Q: What surface of the target does this binder cover?

A: The target is a MutT/nudix family protein, and the binder, a nanobody, covers a helix near its N-terminus, the loop that follows and neighbouring strands. All structures and binding effects here come from computation rather than measurement.

Q: Here is the target sequence: MIEPSLTAAMRHALVTYQPKKLSLDRPKAAVLVPIHTDPEPSVLLTVRASHLNSHPGQVSFPGGMMEPIDPNLAHTALRETEEEVGLSPSGIDVIGELSTAYSKDGVLVYPFVGIVSDPYQSVASPDEIAEIFHVPWQFFASQAPELQAIDRHGMSFHIPHFHYEGHHIWGMTAMILLELINLIEGTDWPTPDFTLATRPGETP

And here is the starting nanobody, our first template: QLQLVESGGGLVQAGGSLRLSCTASGSTYAMGWFRQGPGKEREFVAVINLSLSTTYYVDSVKGRFTISRDNAKNTLYLQMNSLKSEDTAVYYCAASRPGNRDFAYWGKGTRVTVSS

Predicted structure:
């Protein structure tokens, strides 16, 4: 056999990966990291609509807040992805979970990695999403991230930044991506431990 | 200390089926099967993540083997169908614990022999 595909490598790495989890009494959200394979491995990202109250115009993964109908957070990620970008849950194979992020708004964000097997037909929801775009995995694999050092409340963070075809991918979105890049590419770029960002409160 | 006890090995004709079991004495994060055939190095077969129930298989067993877990019994299974002579091996159960991603815990193995 020739070398395994990127998606096979992701499945292998994620099946045993133990993400750092937060257990706080806070509102919960989930995002999907959607991996497409045709014509080449790529990550689907969105640009938030400019009229939104939070993070207008920012690059983000599809996702949203957990609702009572959701039996778990993976369901939240899939439901919001369908609503925002039109990708059916039946065409998405959730293969793993990444570390819990903690937003400035006090929301726990649970990222899930999903492989999209259906024909590529995404449709932006105009109330929430201004644009859908794809970044080849090779773009992430072939370069070092730009790292911005920040010191907040006695804690040091490295905020990654990526610039792709006029899109600025940074902050929590880039931190989630960098965790996945490290796992798959065997790199060790600094990533925040969001459990430390919740001090003095709780740890996992 | 986490202990893993395999069972279900035996002699089976090519094309036949066998189900292996592995009972864990404590908490696990991922559990899997490895095998060592005659004159070969030990190789990965299948793994299941117990949080999301995601699985991964070596290519040579895809579509023929199914890994699963009974959480109530803390027992891992490997259903082996359409067995081939190449599947002859000692099969080992392995596990990781929460907080440690290494497969540090191993059973003693159960022998599977596939005859023609």
């Amino acid at each position: 056999m020739i070398e395994p595909s990127l998606t096979a490598a992701m499945r292998h790495a994620l099946v045993t990966y133990q993400p750092k989890k937060l257990s706080l009494d806070r509102p919960k959200a989930a995002v999907l990291v959607p991996i497409h394979t045709d014509p080449e491995p790529s990550v689907l990202l969105t640009v938030r609509a400019s009229h939104l109250n939070s993070h207008p115009g920012q690059v983000s993964f599809p996702g949203g807040m957990m609702e009572p109908i959701d039996p778990n957070l993976a369901h939240t990620a899939l439901r919001e992805t369908e609503e925002e970008v039109g990708l059916s849950p039946s065409g998405i194979d959730v293969i793993g979970e990444l570390s819990t992020a903690y937003s400035k708004d006090g929301v726990l964000v649970y990222p899930f990695v999903g492989i999209v097997s259906d024909p590529y037909q995404s449709v932006a929801s105009p109330d929430e999403i201004a644009e859908i775009f794809h970044v080849p995995w090779q773009f992430f694999a072939s370069q070092a991230p730009e790292l911005q050092a920040i010191d907040r409340h006695g804690m040091s963070f490295h905020i990654p930044h990526f610039h792709y075809e006029g899109h600025h991918i940074w902050g929590m979105t880039a931190m989630i991506l960098l965790e996945l890049i490290n796992l798959i590419e065997g790199t060790d770029w600094p990533t925040p431990d969001f459990t430390l960002a919740t001090r003095p409160g709780e740890t996992p | 200390q986490l202990q893993l006890v395999e069972s279900g090995g035996g002699l089976v004709q090519a094309g036949g089926s066998l189900r292996l079991s592995c009972t864990a004495s404590g908490s696990t994060y991922a559990m899997g099967w490895f095998r060592q055939g005659p004159g070969k190095e030990r190789e990965f077969v299948a793994v299941i993540n117990l949080s999301l129930s995601t699985t991964y298989y070596v290519d040579s067993v895809k579509g023929r083997f199914t890994i699963s877990r009974d959480n109530a019994k803390n027992t891992l299974y490997l259903q082996m169908n359409s067995l081939k002579s190449e599947d002859t091996a000692v099969y080992y159960c392995a596990a990781s614990r929460p907080g440690n991603r290494d497969f540090a815990y191993w059973g003693k193995g159960t022998r599977v022999t596939v005859s023609s």

Numbering each chain sequentially, rather than by an antibody scheme, which residues form the site?

A: The target's helix supplies A8, R11, H12 and V15, its loop T16, Y17 and Q18, and its strands V94 through E97 and F112.

Q: Substitutions are always in the binder, beginning with Y29Q+P98T+N100Y. Y29 rests on target Y17 and Q18 and hydrogen-bonds to the Y17 backbone. P98 grazes target Q18, to which the N100 backbone bonds. Is this variant a gain or a loss?

A: A large predicted loss, with no reliable pose. Glutamine probably cannot replace the broad ring lying against the loop, though the other substitutions may contribute.

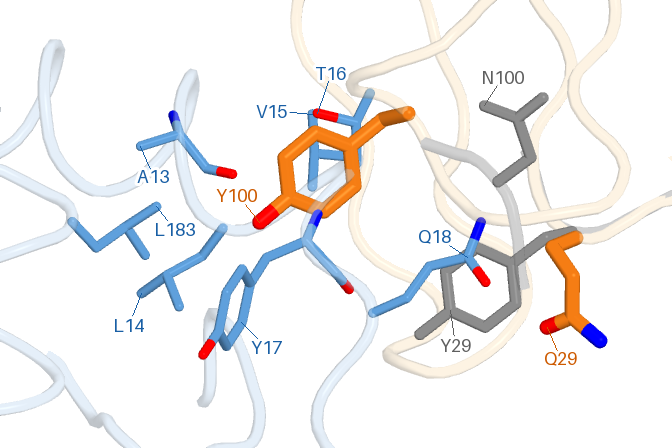
N100Y and Y29Q are laid onto the template's pose, with old side chains gray, new ones orange and target residues, including Y17 and Q18, blue. Only one of the repeated predictions is pictured each time, with dashes for its possible hydrogen bonds; a bond that most other predictions lack is treated as absent in the text.

Q: Y56 lies against target R11, H12 and V15, the G99 backbone bonds to target Q18, and F103 meets target T16. Would Y56W+G99Y+F103Q improve on the template?

A: No, a severe setback is predicted, and the binder's placement becomes uncertain. Tryptophan may crowd the helix, while tyrosine may forbid a backbone shape that glycine allows.

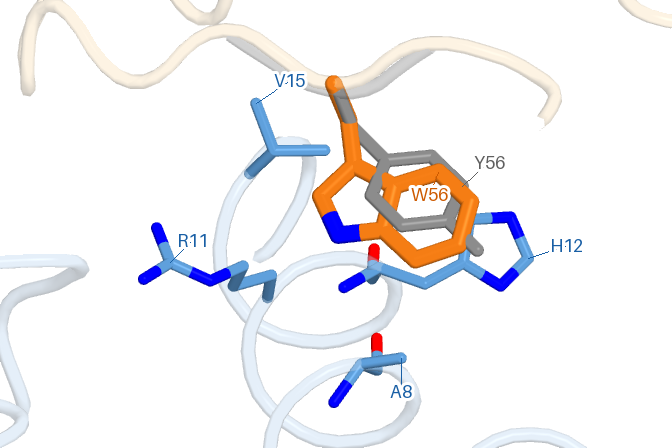
Y56W is overlaid on the template's pose beside target R11, H12 and V15.

Q: N49 touches target V15 and hydrogen-bonds to its backbone, while the R97 backbone bonds to target Q18. Is N49I+R97H predicted to bind more strongly?

A: No, far more weakly, with no convincing modelled complex. Isoleucine's side chain cannot make asparagine's hydrogen bond, which is one plausible cause.

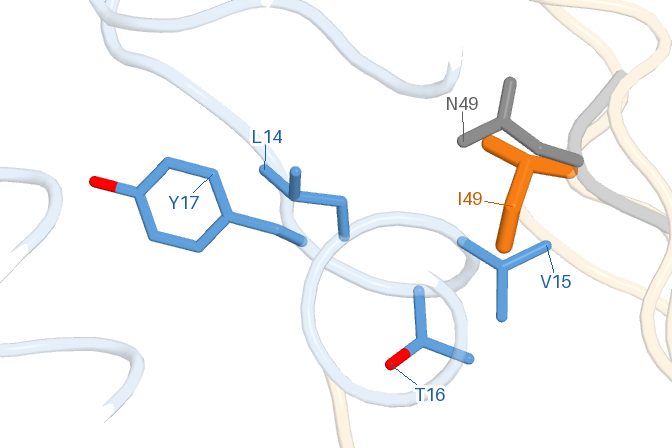
N49I is overlaid on the template's pose near target V15 and T16.

Q: V47 sits against target V15, S96 skims target Q18, and R101 brushes the target's loop and L183. Is V47S+S96T+R101Y a gain or a loss?

A: A heavy computed loss, leaving no dependable contacts to inspect. Serine may strip nonpolar cover from target V15, although its effect is not isolated.

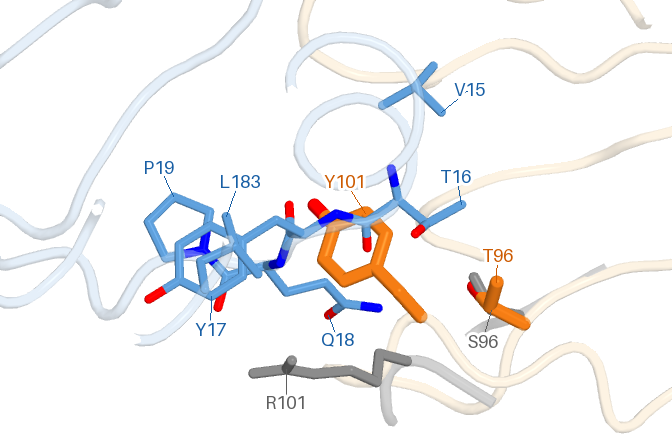
R101Y and S96T are set on the template's pose near target T16, Q18 and L183.

Q: R101Y+F103Q changes that same lightly touching arginine and the ring against target T16. Would it make a better template?

A: No, it is a major predicted setback, without a trustworthy pose. Losing phenylalanine could loosen packing on the target or within the binder's own loop, but either substitution might be responsible.

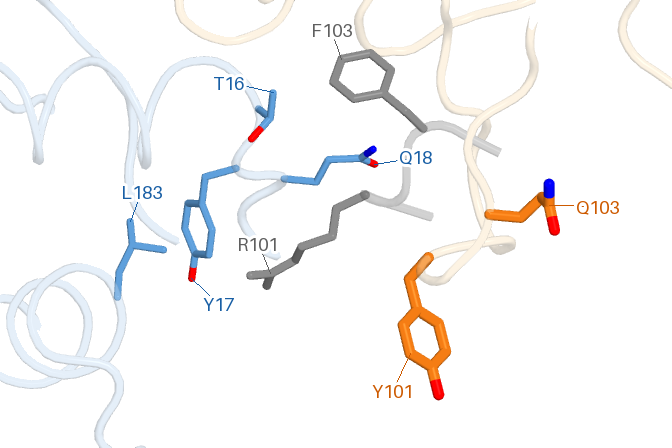
R101Y and F103Q are set on the template's pose beside target T16, Y17, Q18 and L183.

Q: S53 has no lasting target contact, T54 leans on target I95, and S96 skims target Q18. Is S53G+T54A+S96I expected to bind more strongly?

A: Yes, predicted binding is stronger, and this variant becomes the template. I96 now packs against target T16, as does binder Y29. G53 still lacks a steady partner, and A54 only grazes target V15 and I95. Isoleucine's larger nonpolar surface may suit the threonine's methyl group, though the gain belongs to the substitutions together.

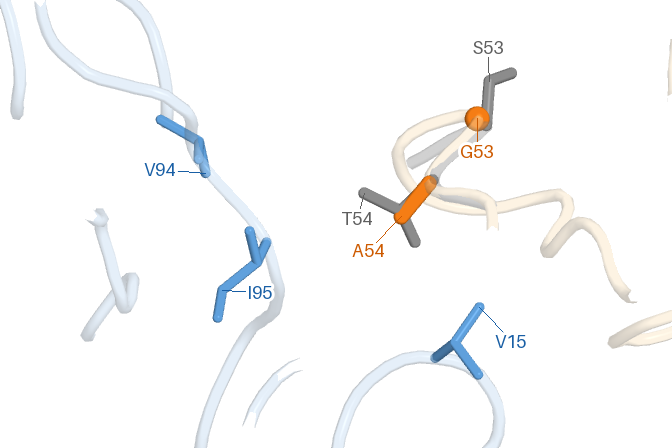
T54A and S53G are shown with target V15, V94 and I95.

Q: In this template, N49 bonds to target V15, T55 brushes that valine, and I96 meets target T16. Is N49F+T55L+I96T a gain or a loss?

A: A large loss in the predictions, with the docking unresolved. Phenylalanine puts bulk where a small amide makes a hydrogen bond, and threonine probably offers target T16 less nonpolar surface.

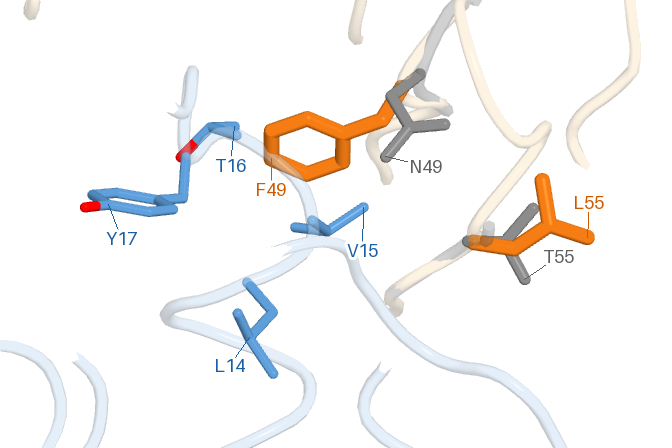
N49F and T55L are placed on the template's pose near target V15 and T16.

Q: N49G+S51M alters the same asparagine and a serine just reaching target E97. Would it be an improvement?

A: No, a steep setback is expected, and no credible pose emerges. Glycine adds no bulk, so crowding alone seems an incomplete account of position 49. The missing amide may matter, as may the longer methionine.

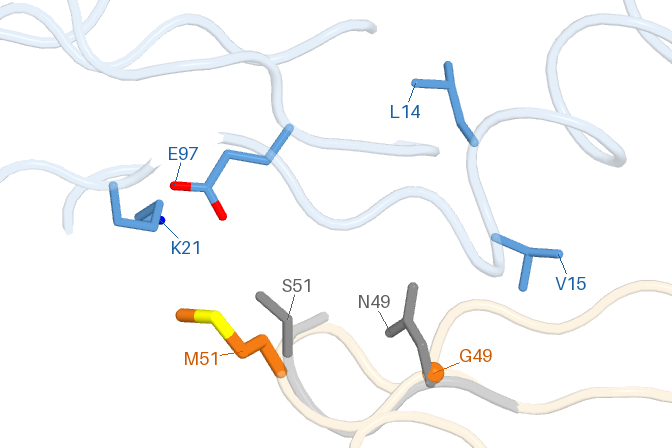
S51M and N49G are placed on the template's pose with target V15, K21 and E97.

Q: L52 covers target G96 and F112, T55 brushes target V15, and the G99 backbone bonds to target Q18. Is L52D+T55V+G99N predicted to bind more strongly?

A: No, predicted binding is comparable, so the template stays. The binder sits differently, however: D52 and V55 have no steady contacts, and the N99 backbone bonds to target R48. Charged aspartate probably suits leucine's nonpolar patch poorly, and a tie in another pose does not show that the original interface tolerates it.

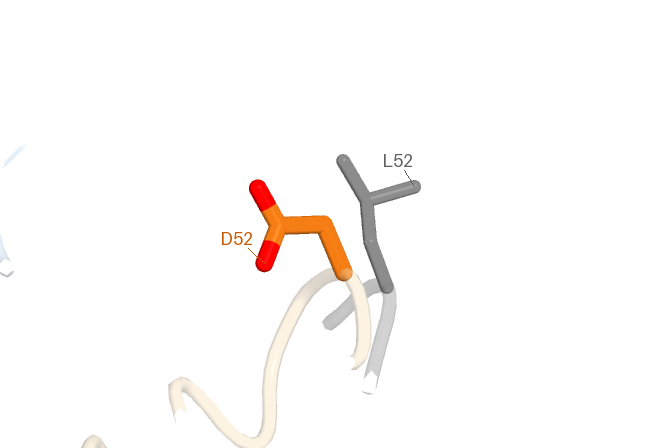
L52D is shown with the template laid onto the new pose, where no target residue is close enough to draw.

Q: Y29 spans target T16 through Q18 and bonds to the backbone there, N49 bonds to target V15, and the R97 backbone to target Q18. Is Y29F+N49L+R97G a gain or a loss?

A: A large modelled loss, without a reliable placement. Two side chains lose their hydrogen-bonding groups, and glycine may slacken the binder's loop. Their shares cannot be separated.

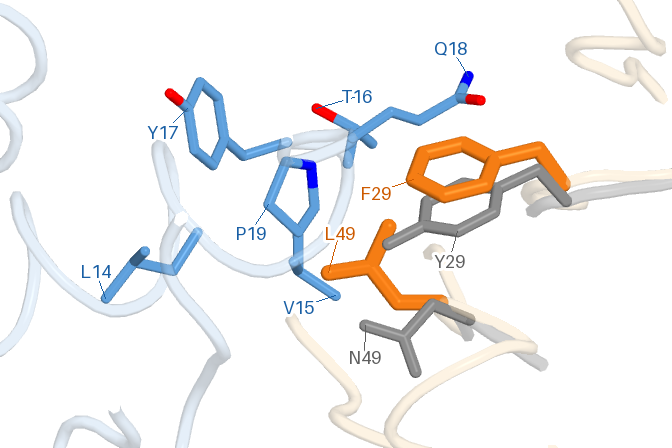
Y29F and N49L are laid onto the template's pose along target V15 through Q18.

Q: N49 holds target V15, L52 covers target G96 and F112, and A54 grazes target V15 and I95. Would switching to N49P+L52Y+A54E help?

A: No, the computed setback is severe and the pose uncertain. Proline removes the side-chain amide and constrains the backbone, tyrosine may crowd the strands, and glutamate brings charge toward nonpolar residues.

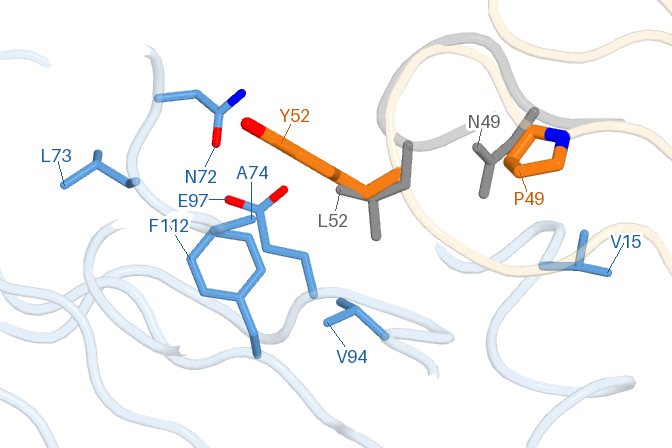
L52Y and N49P are laid onto the template's pose near target V15, E97 and F112.

Q: N49L+P98G changes the partner of target V15 and a proline that hardly reaches target Q18. Is stronger binding predicted?

A: No, much weaker binding is predicted, with no dependable complex. Leucine is close to asparagine in size, which again suggests a need for the amide. Trading rigid proline for flexible glycine could also be costly.

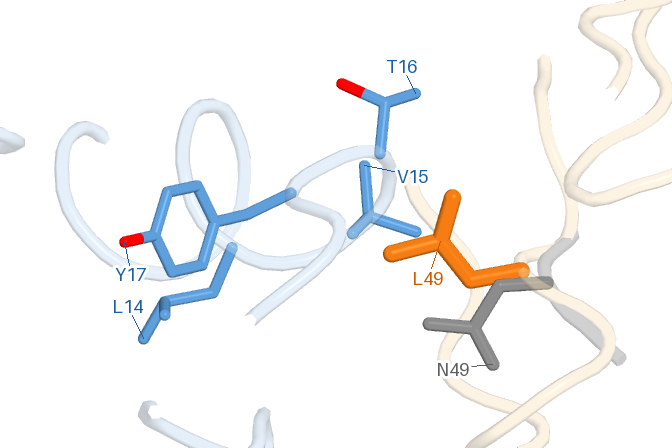
N49L is overlaid on the template's pose beside target L14 through Y17.

Q: S51 lightly touches target E97, and I96 presses on target T16. Is S51T+I96S a gain or a loss?

A: A large predicted loss, and the new contacts cannot be trusted. This fits a useful packing role for I96, but the starting design docks with serine there, so S51T or the surrounding sequence probably matters too.

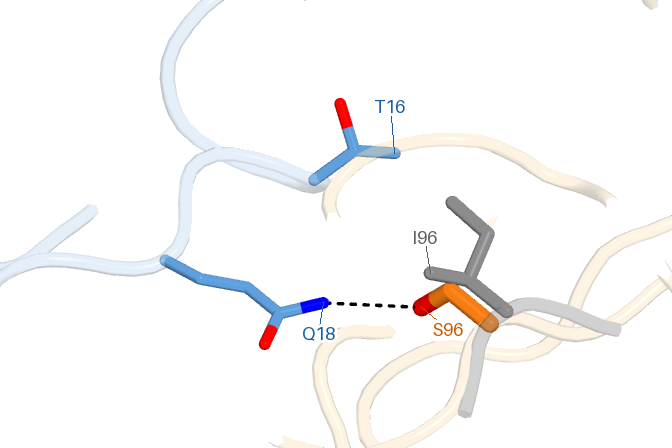
I96S is shown with target T16 and Q18.

Q: Y29 and N49 hydrogen-bond to the target backbone at Y17 and V15, respectively. Would Y29F+N49I improve the template?

A: No, it is a major setback in the modelling, with no settled pose. Both bonding groups disappear. The recurring trouble when N49 changes makes it a suspect, although it never changes alone.

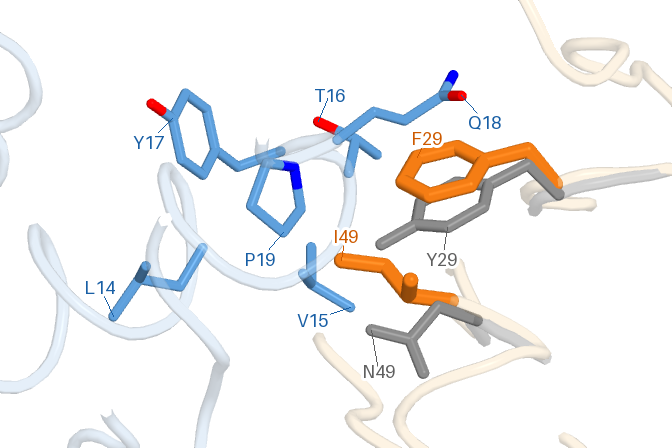
Y29F and N49I are set on the template's pose along target V15 through Q18.

Q: Y29 lies along the target's loop, and Y56 against target R11, H12 and V15. Is Y29Q+Y56H expected to bind more strongly?

A: No, it is expected to bind far more weakly, and its placement is unclear. Glutamine has no ring and histidine a smaller, more polar one, so packing probably suffers on both loop and helix.

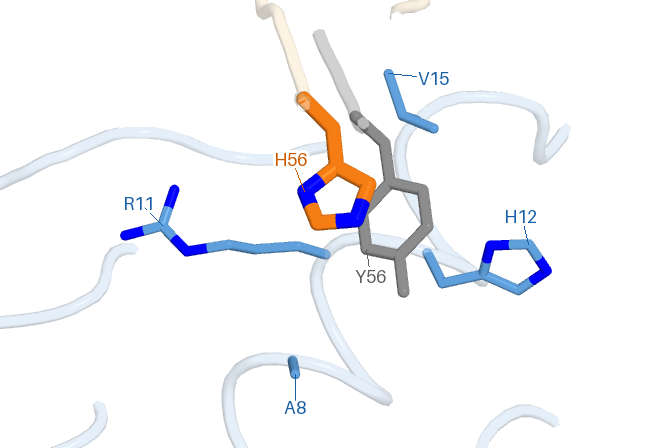
Y56H is shown with target A8, R11, H12 and V15.

Q: Y29 both packs along the target's loop and bonds to it, while the R97 backbone bonds to target Q18. Is Y29F+R97Y a gain or a loss?

A: A predicted loss. F29 keeps the packing on target T16, Y17 and Q18 but loses the hydrogen bond, and Y97 merely brushes target Q18. Either missing bond could matter. The one at position 97 uses the binder's backbone, so tyrosine presumably disturbs it by shifting the loop.

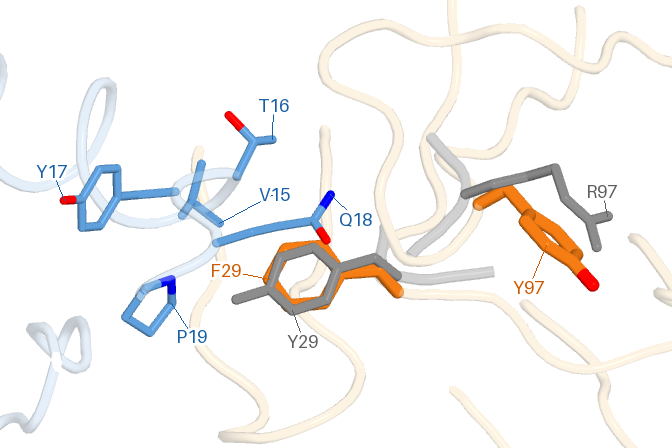
Y29F and R97Y are shown with target T16, Y17 and Q18.

Q: Y29F+L50V changes that same tyrosine on the target's loop and a leucine with no lasting target contact. Would it make a better template?

A: Yes, a large improvement is predicted, and it becomes the template. F29 again lies on target T16, Y17 and Q18 without the hydrogen bond, so the hydroxyl is dispensable here. V50 makes no steady contact. The contacts do not explain the gain; valine might help position neighbouring binder N49, but neither substitution is tested alone.

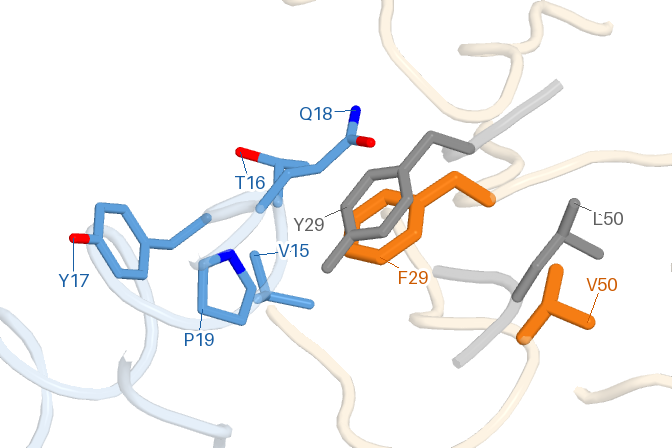
Y29F and L50V are shown with target T16, Y17 and Q18.

Q: Which variant ranks highest overall?

A: The one carrying Y29F+L50V+S53G+T54A+S96I. It is predicted to bind far better than the start, with moderate confidence in its modelled interface. Its sequence is: QLQLVESGGGLVQAGGSLRLSCTASGSTFAMGWFRQGPGKEREFVAVINVSLGATYYVDSVKGRFTISRDNAKNTLYLQMNSLKSEDTAVYYCAAIRPGNRDFAYWGKGTRVTVSS

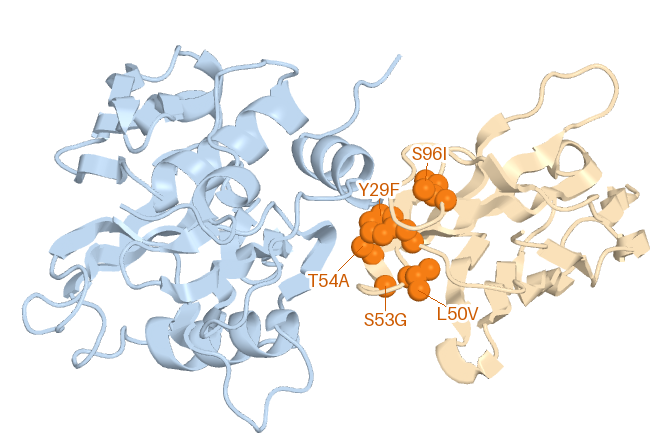
The whole final complex has the target in pale blue, the binder in pale orange and side chains that differ from the start as orange spheres.

Q: What does this target want from a binder?

A: The predictions favor nonpolar packing around a few hydrogen bonds. On the target's loop, that means an aromatic ring at binder position 29, isoleucine at 96 against target T16, and the backbones of binder G99 and N100 bonding to target Q18. On the helix, binder V47, N49 and Y56 surround target V15, with asparagine bonding to its backbone and tyrosine extending over target R11 and H12. On the strands, binder L52 covers target G96 and F112, and the small A54 meets target I95 in the final model. Binder V50 and G53 accompany the gains, perhaps by shaping their loop.

The predictions disfavor variants that replace binder N49 or Y56, put glutamine at 29 or 103, or trade I96 for a small polar residue. Since every variant combines substitutions, these preferences are inferences, and keeping N49 has the most repeated support.